The target is a DUF1493 family protein from an unclassified Ruegeria.

Target sequence: MSDSQDFEKLISLISDLVGVDPSKLHEGSSLFHDFGVAGDDGAEVLQAIANEFEIDIGDVDGARYFGSEAPYNPFYHLQCFLQGKRLDHDIVRLEISDLVKTVKTRKWCEPGS

Starting minibinder sequence: SERTQEQIKLILMRRMKRLLRERLREEYRRRRRRIPKEELEKIVDKKAEKVMESLEKLKEKIRKDDDLTEEEMKEIMKRALKKALN

Nothing here is measured in a lab: the structures and the effect of every edit are computational predictions.

The first mutant changes binder Arg18 to Lys and Lys74 to Phe, and in terms of predicted binding it improves on the starting design. Lys18, in helix 1, keeps the salt bridge to target Asp41, while Phe74, in helix 3, rests on target Phe75 as the lysine does. Binder Gln7 and Arg15 also gain hydrogen bonds to the target backbone. Pairing aromatic rings may help, but neither edit is tested alone. This mutant becomes the current lead.

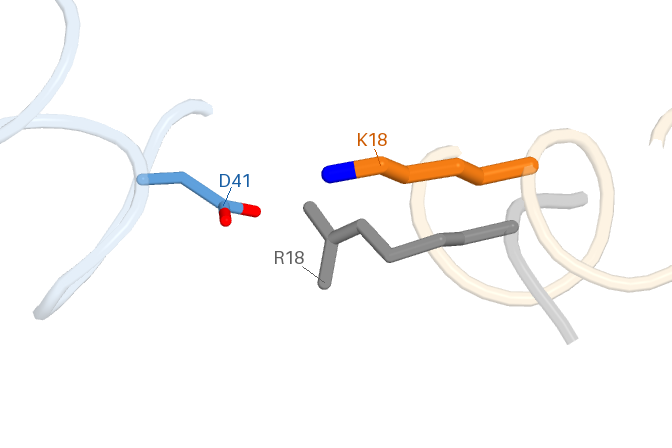
Binder Arg18 to Lys beside target Asp41, with the old side chain gray, the new one orange and the target blue. Only one of the repeated predictions is pictured each time, with dashes for its possible hydrogen bonds; only those that persist from model to model count as bonds in the text.

The mutant with Ile11 to Asn and Phe74 to Ile is predicted to perform far worse against the target than the current lead. Binder Ile11, in helix 1, sits among target Phe32, Gly36, Ala38 and His77. Asparagine hydrogen-bonds to the Gly36 backbone but lets go of Phe32 and Ala38. Since binder Ile74 still meets target Phe75, lost nonpolar packing at position 11 is the likelier cause, though the edits are not separated.

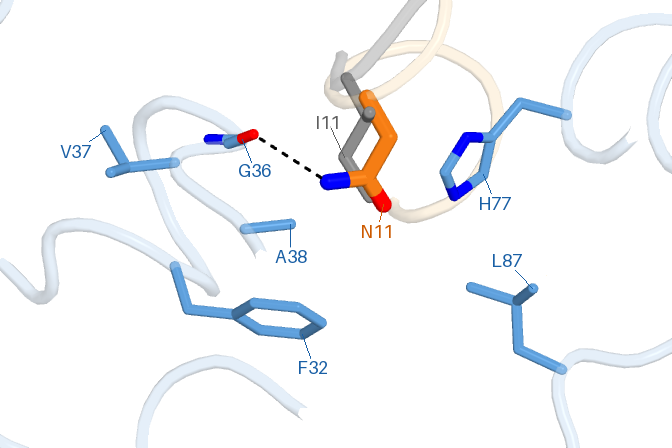
Binder Ile11 to Asn among target Phe32, Gly36, Ala38 and His77.

The computed binding outcome for Leu58 to Lys with Ile76 to Val, compared with the current lead, is a wash. These binder positions, in helices 2 and 3, touch target Leu82 before and after. The hydrocarbon stem of lysine can plausibly stand in for leucine, and valine is a shorter branched substitute for isoleucine. Neither edit is kept.

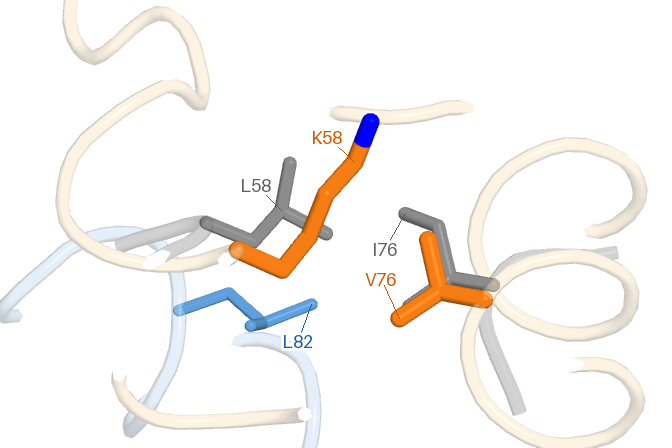
Binder Leu58 to Lys and Ile76 to Val around target Leu82.

With Gln7 to Val and Ile62 to Phe, predicted affinity comes out even with the current lead, which stays. In helix 1, Val7 trades a hydrogen bond to the backbone of target Phe32 for contact with target His33. In the binder's loop, Phe62 only grazes target Leu82, where isoleucine sits snugly. Small gains and losses may cancel.

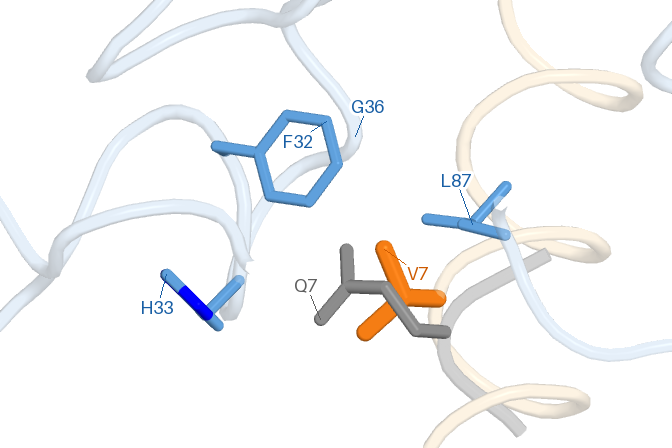
Binder Gln7 to Val near target Phe32 and His33.

When Ile8 to Val is modeled, the stability of the complex is essentially unaffected, and the edit is set aside. The smaller side chain in helix 1 still reaches target Cys80, Phe81 and Leu87, so the extra methyl group of isoleucine appears to add little on this nonpolar patch.

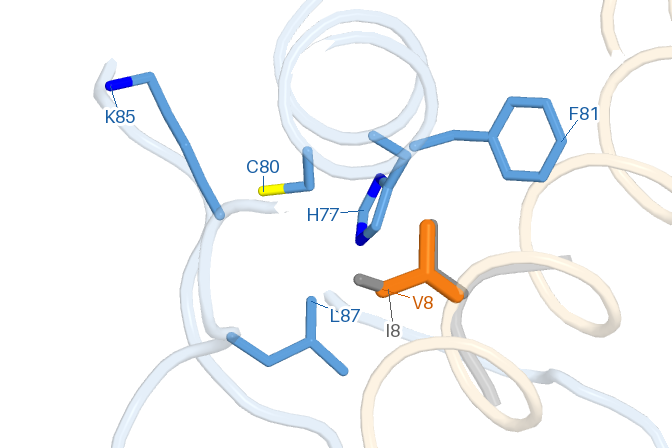
Binder Ile8 to Val facing target Cys80, Phe81 and Leu87.

In terms of predicted binding, Leu10 to Ile is neither a gain nor a loss relative to the current lead. Binder Leu10 lies along target Asp34, Phe35 and Gly36, whereas isoleucine touches only Phe35. Shedding those contacts at no evident cost suggests that this helix 1 position carries little of the interface. Leucine stays.

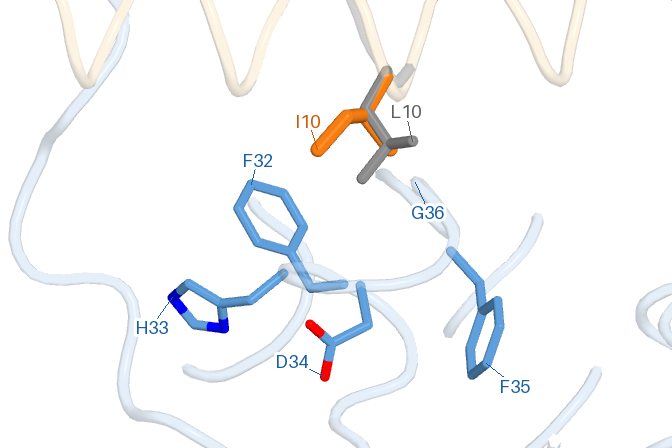
Binder Leu10 to Ile alongside target Asp34, Phe35 and Gly36.

The mutant combining Glu56 to Pro and Leu68 to Ala is expected to perform far worse than the current lead, and is dropped. Binder Glu56, in helix 2, leans on target Phe81; in the mutant that contact disappears, as do those from binder Leu55 and Lys59 to the same ring. In the loop, Ala68 gives up leucine's packing against target Leu82 and Gln83 and its backbone hydrogen bond to Gln83. Proline may distort the helix and alanine may be too small to anchor the loop, so either could be responsible.

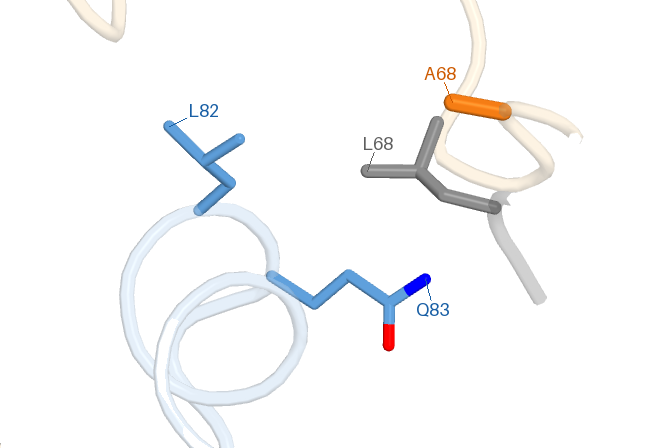
Binder Leu68 to Ala near target Leu82 and Gln83.

For Leu10 to Lys with Arg15 to Lys, the predicted binding outcome is a draw with the current lead, and neither edit is carried forward. Binder Lys10 replaces leucine's packing with a hydrogen bond to the backbone of target His33. Further along helix 1, Lys15 keeps the hydrogen bond to target His77 but loses arginine's links to target Ala38, Asp41 and Glu69. Those polar contacts may be worth little, or may be offset by the new ones.

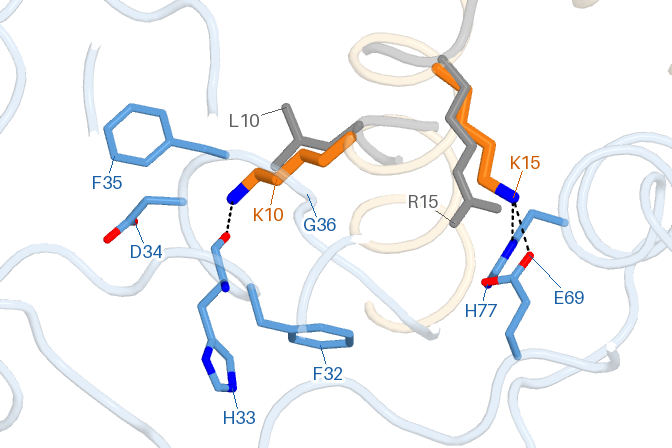
Binder Leu10 to Lys and Arg15 to Lys with target His33, Asp34, Glu69 and His77.

The predicted affinity of the Ile8 to Leu mutant comes out ahead of the current lead. Leucine retains target Cys80, Phe81 and Leu87 and adds His77, while binder Gln5 loses hydrogen bonds to the target backbone and binder Lys18 loses its salt bridge. Leucine branches farther from the backbone than isoleucine or valine, which may suit both this patch and the helix. The mutant takes over as the current lead.

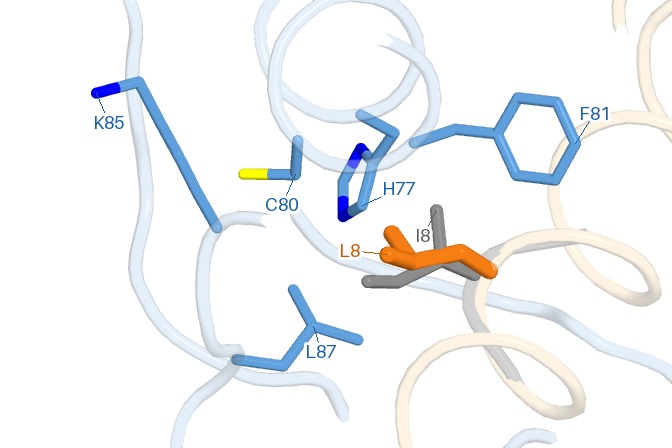
Binder Ile8 to Leu facing target His77, Cys80, Phe81 and Leu87.

When Leu8 to Gln and Leu68 to Val are modeled together, the complex is strongly destabilized, and the current lead stands. Binder Gln8 hydrogen-bonds to the backbone of target Cys80 and Lys85 but no longer covers His77 or Leu87. Binder Val68 loses target Leu82 and the backbone hydrogen bond to Gln83. Both edits remove nonpolar contact, which the new hydrogen bonds apparently cannot repay.

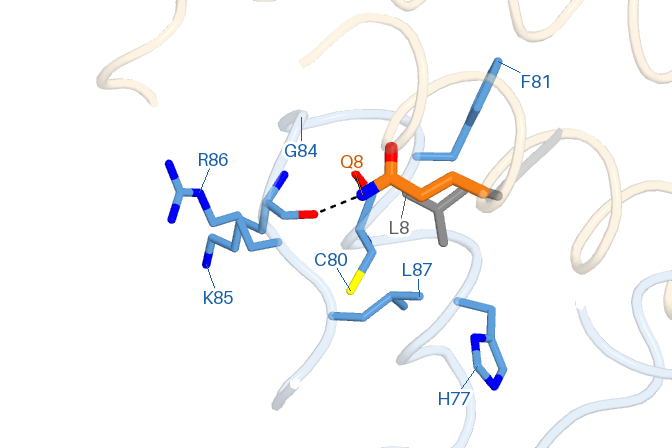
Binder Leu8 to Gln among target His77, Cys80, Phe81, Lys85 and Leu87.

Thr4 to Tyr with Lys9 to Leu is neither a step forward nor a step back in predicted binding. Near the start of helix 1, Tyr4 meets target Arg86 and Leu87 just as threonine does. Binder Leu9 makes no lasting contact with the target, whereas lysine lies against target Phe81. Both positions seem tolerant, and the current lead is unchanged.

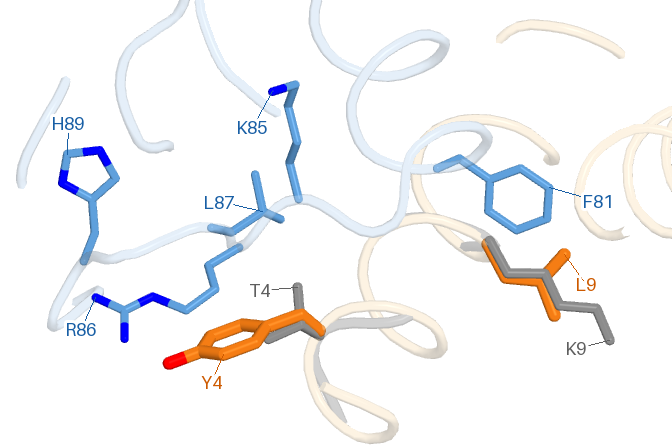
Binder Thr4 to Tyr and Lys9 to Leu near target Phe81, Arg86 and Leu87.

The mutant carrying Leu8 to Phe and Lys9 to Tyr is predicted to perform on par with the current lead, and is not adopted. Binder Phe8 holds all of leucine's partners and also reaches target Arg86, while Tyr9 stays on target Phe81. The patch facing position 8 seems to have room for a larger nonpolar group without clearly rewarding it.

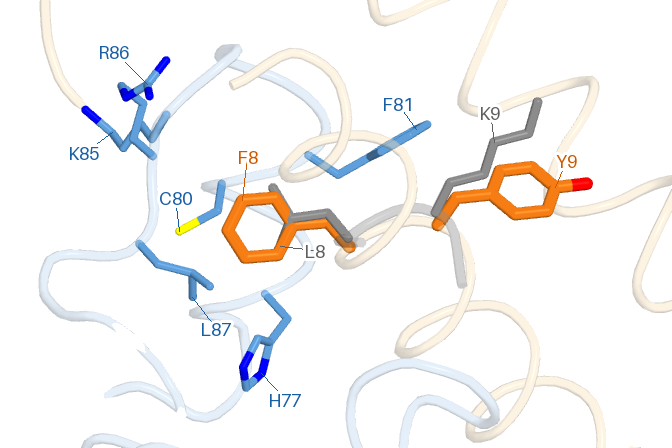
Binder Leu8 to Phe and Lys9 to Tyr with target His77, Phe81, Arg86 and Leu87.

The computed binding outcome for Met73 to Leu is a wash against the current lead. In helix 3, leucine preserves the contacts with target Phe75 and Gln79 and adds Leu78. Nonpolar side chains of similar size appear to serve equally here, and methionine remains.

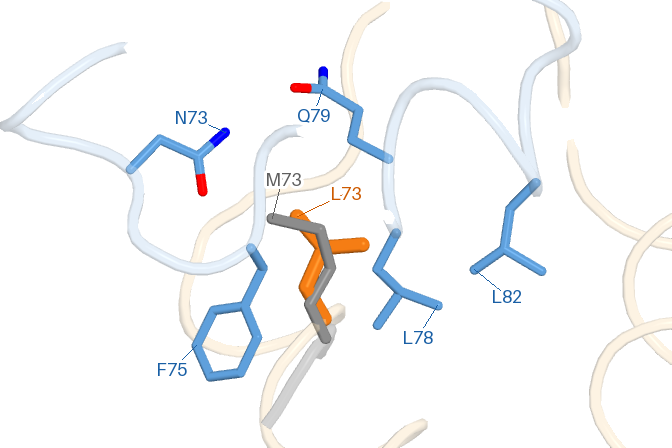
Binder Met73 to Leu beside target Phe75, Leu78 and Gln79.

With Arg14 to Phe and Phe74 to Arg, predicted affinity comes out ahead of the current lead. Binder Arg14, in helix 1, hydrogen-bonds to the backbone of target Val18 and Gly36 and pairs with Asp41. Phenylalanine instead lies across Val18, Gly36, Val37 and Asp41, a partly nonpolar surface that may suit a ring. Salt bridges also form from binder Lys18 to target Asp41 and Glu44, and from binder Lys37 to target Asp16. Binder Arg74 still rests on target Phe75. The contacts point toward position 14, but the credit belongs to the pair, and both edits enter the current lead.

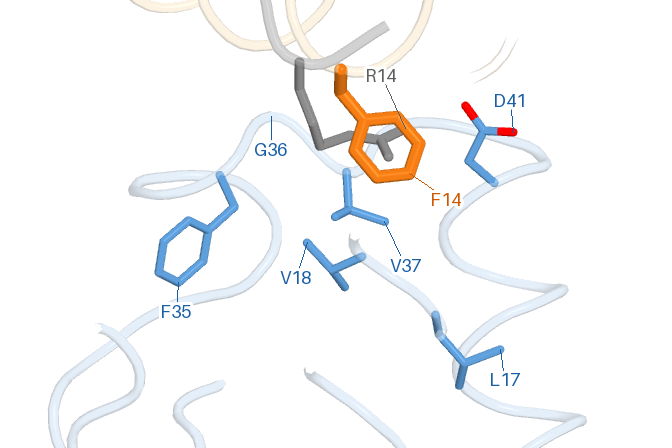
Binder Arg14 to Phe over target Val18, Gly36, Val37 and Asp41.

Modeling Ile11 to Gln with Leu12 to Trp leaves the complex far less stable than with the current lead. Binder Gln11 keeps most of isoleucine's neighbors but loses target His77. Binder Leu12 spans target His77, Leu78 and Phe81, while tryptophan touches only Leu78. A polar group in a nonpolar site and a ring too bulky to settle are both plausible causes. Both edits are discarded.

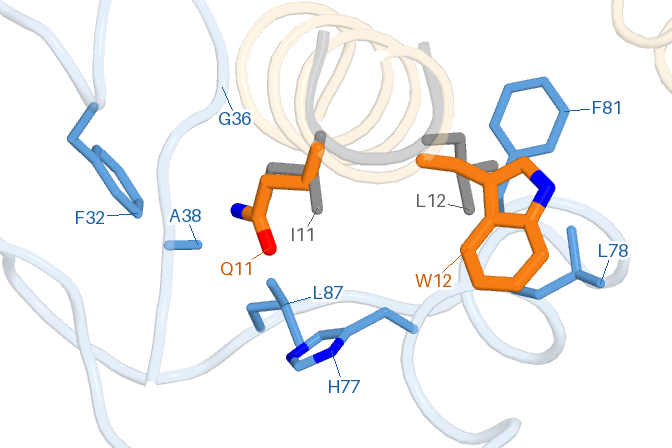
Binder Ile11 to Gln and Leu12 to Trp among target Phe32, His77, Leu78 and Phe81.

In terms of predicted binding, Lys64 to Ala is a step backward from the current lead. This loop lysine lies against target Gln83, which alanine hardly reaches. The backbones of binder Arg63 and Leu68 also lose their hydrogen bonds to Gln83, and binder Asp67 loses its salt bridge to target Lys85. The long side chain probably helps hold the loop in position, and it is retained.

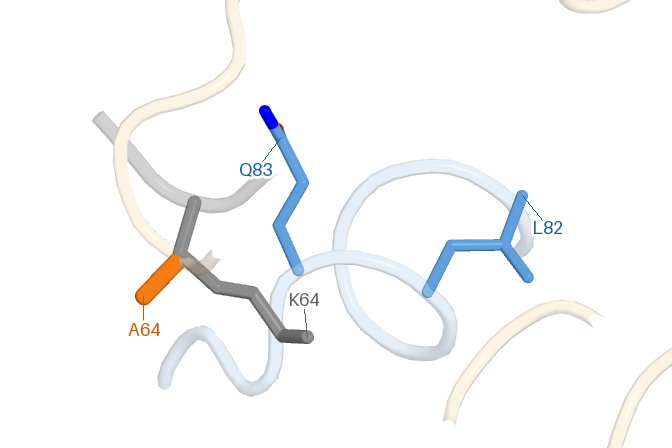
Binder Lys64 to Ala near target Leu82 and Gln83.

The mutant with Leu10 to Lys and Met16 to Leu is expected to perform about as well as the current lead, which stays. Binder Lys10 keeps contact with target Asp34 and again hydrogen-bonds to the His33 backbone, consistent with a permissive position. At binder position 16, also in helix 1, neither residue consistently touches the target.

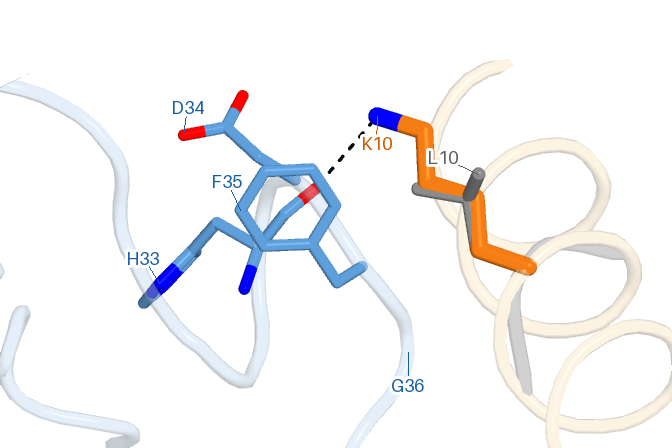
Binder Leu10 to Lys alongside target His33 and Asp34.

The predicted binding outcome for Lys37 to Thr with Leu68 to Phe is a loss relative to the current lead, so neither is kept. In helix 2, Thr37 forfeits the salt bridge to target Asp16. Binder Phe68 comes away from target Leu82 and Gln83, and neighboring loop residues release target Gln83 and Lys85. The ring may fit the loop poorly, though the missing charge could also contribute.

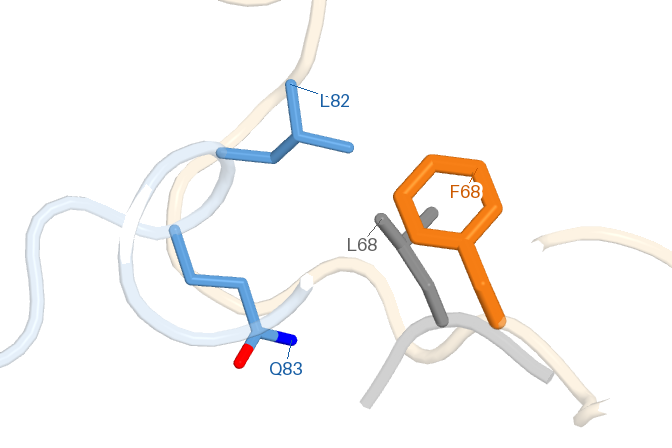
Binder Leu68 to Phe near target Leu82 and Gln83.

The best design overall carries Ile8 to Leu, Arg14 to Phe, Arg18 to Lys and Lys74 to Arg. It is predicted to bind far better than the starting design, with a confidently modeled interface.

Final sequence: SERTQEQLKLILMFRMKKLLRERLREEYRRRRRRIPKEELEKIVDKKAEKVMESLEKLKEKIRKDDDLTEEEMREIMKRALKKALN

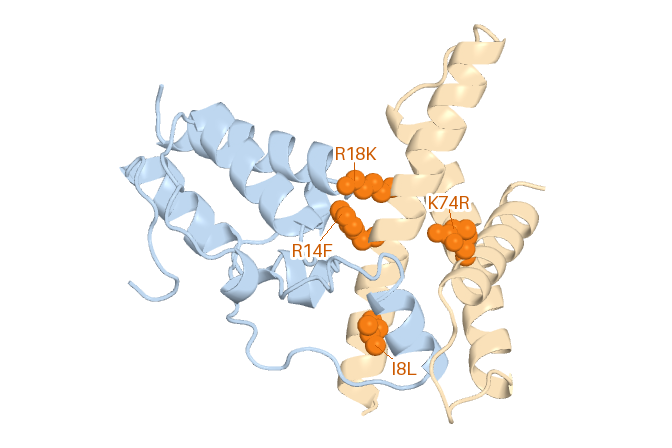
The whole final complex, with the target pale blue, the binder pale orange and side chains that differ from the start as orange spheres.

For this target, the predictions favor a nonpolar face on binder helix 1. Leu8 and Leu12 cover the surface around target His77 and Phe81, Ile11 fits among target Phe32, Gly36 and Ala38, and Phe14 lies over target Val18 and Val37. At position 8, leucine is preferred to isoleucine or valine, and phenylalanine appears tolerated. Around this face, binder Arg15, Lys18 and Lys37 offer positive charges to the target's acidic residues, although individual salt bridges can be lost without a net penalty.

The predictions also favor an undisturbed binder loop against target Leu82 and Gln83, with lysine rather than alanine at 64 and leucine at 68. Binder positions 4, 7, 9, 10, 16, 58, 62, 73 and 76 accept the substitutions tried, and every residue tried at 74 reaches target Phe75. The edits to avoid are polar amides at 8 or 11, tryptophan at 12, proline at 56 and smaller or aromatic residues at 68, with the caution that each is seen only alongside another edit.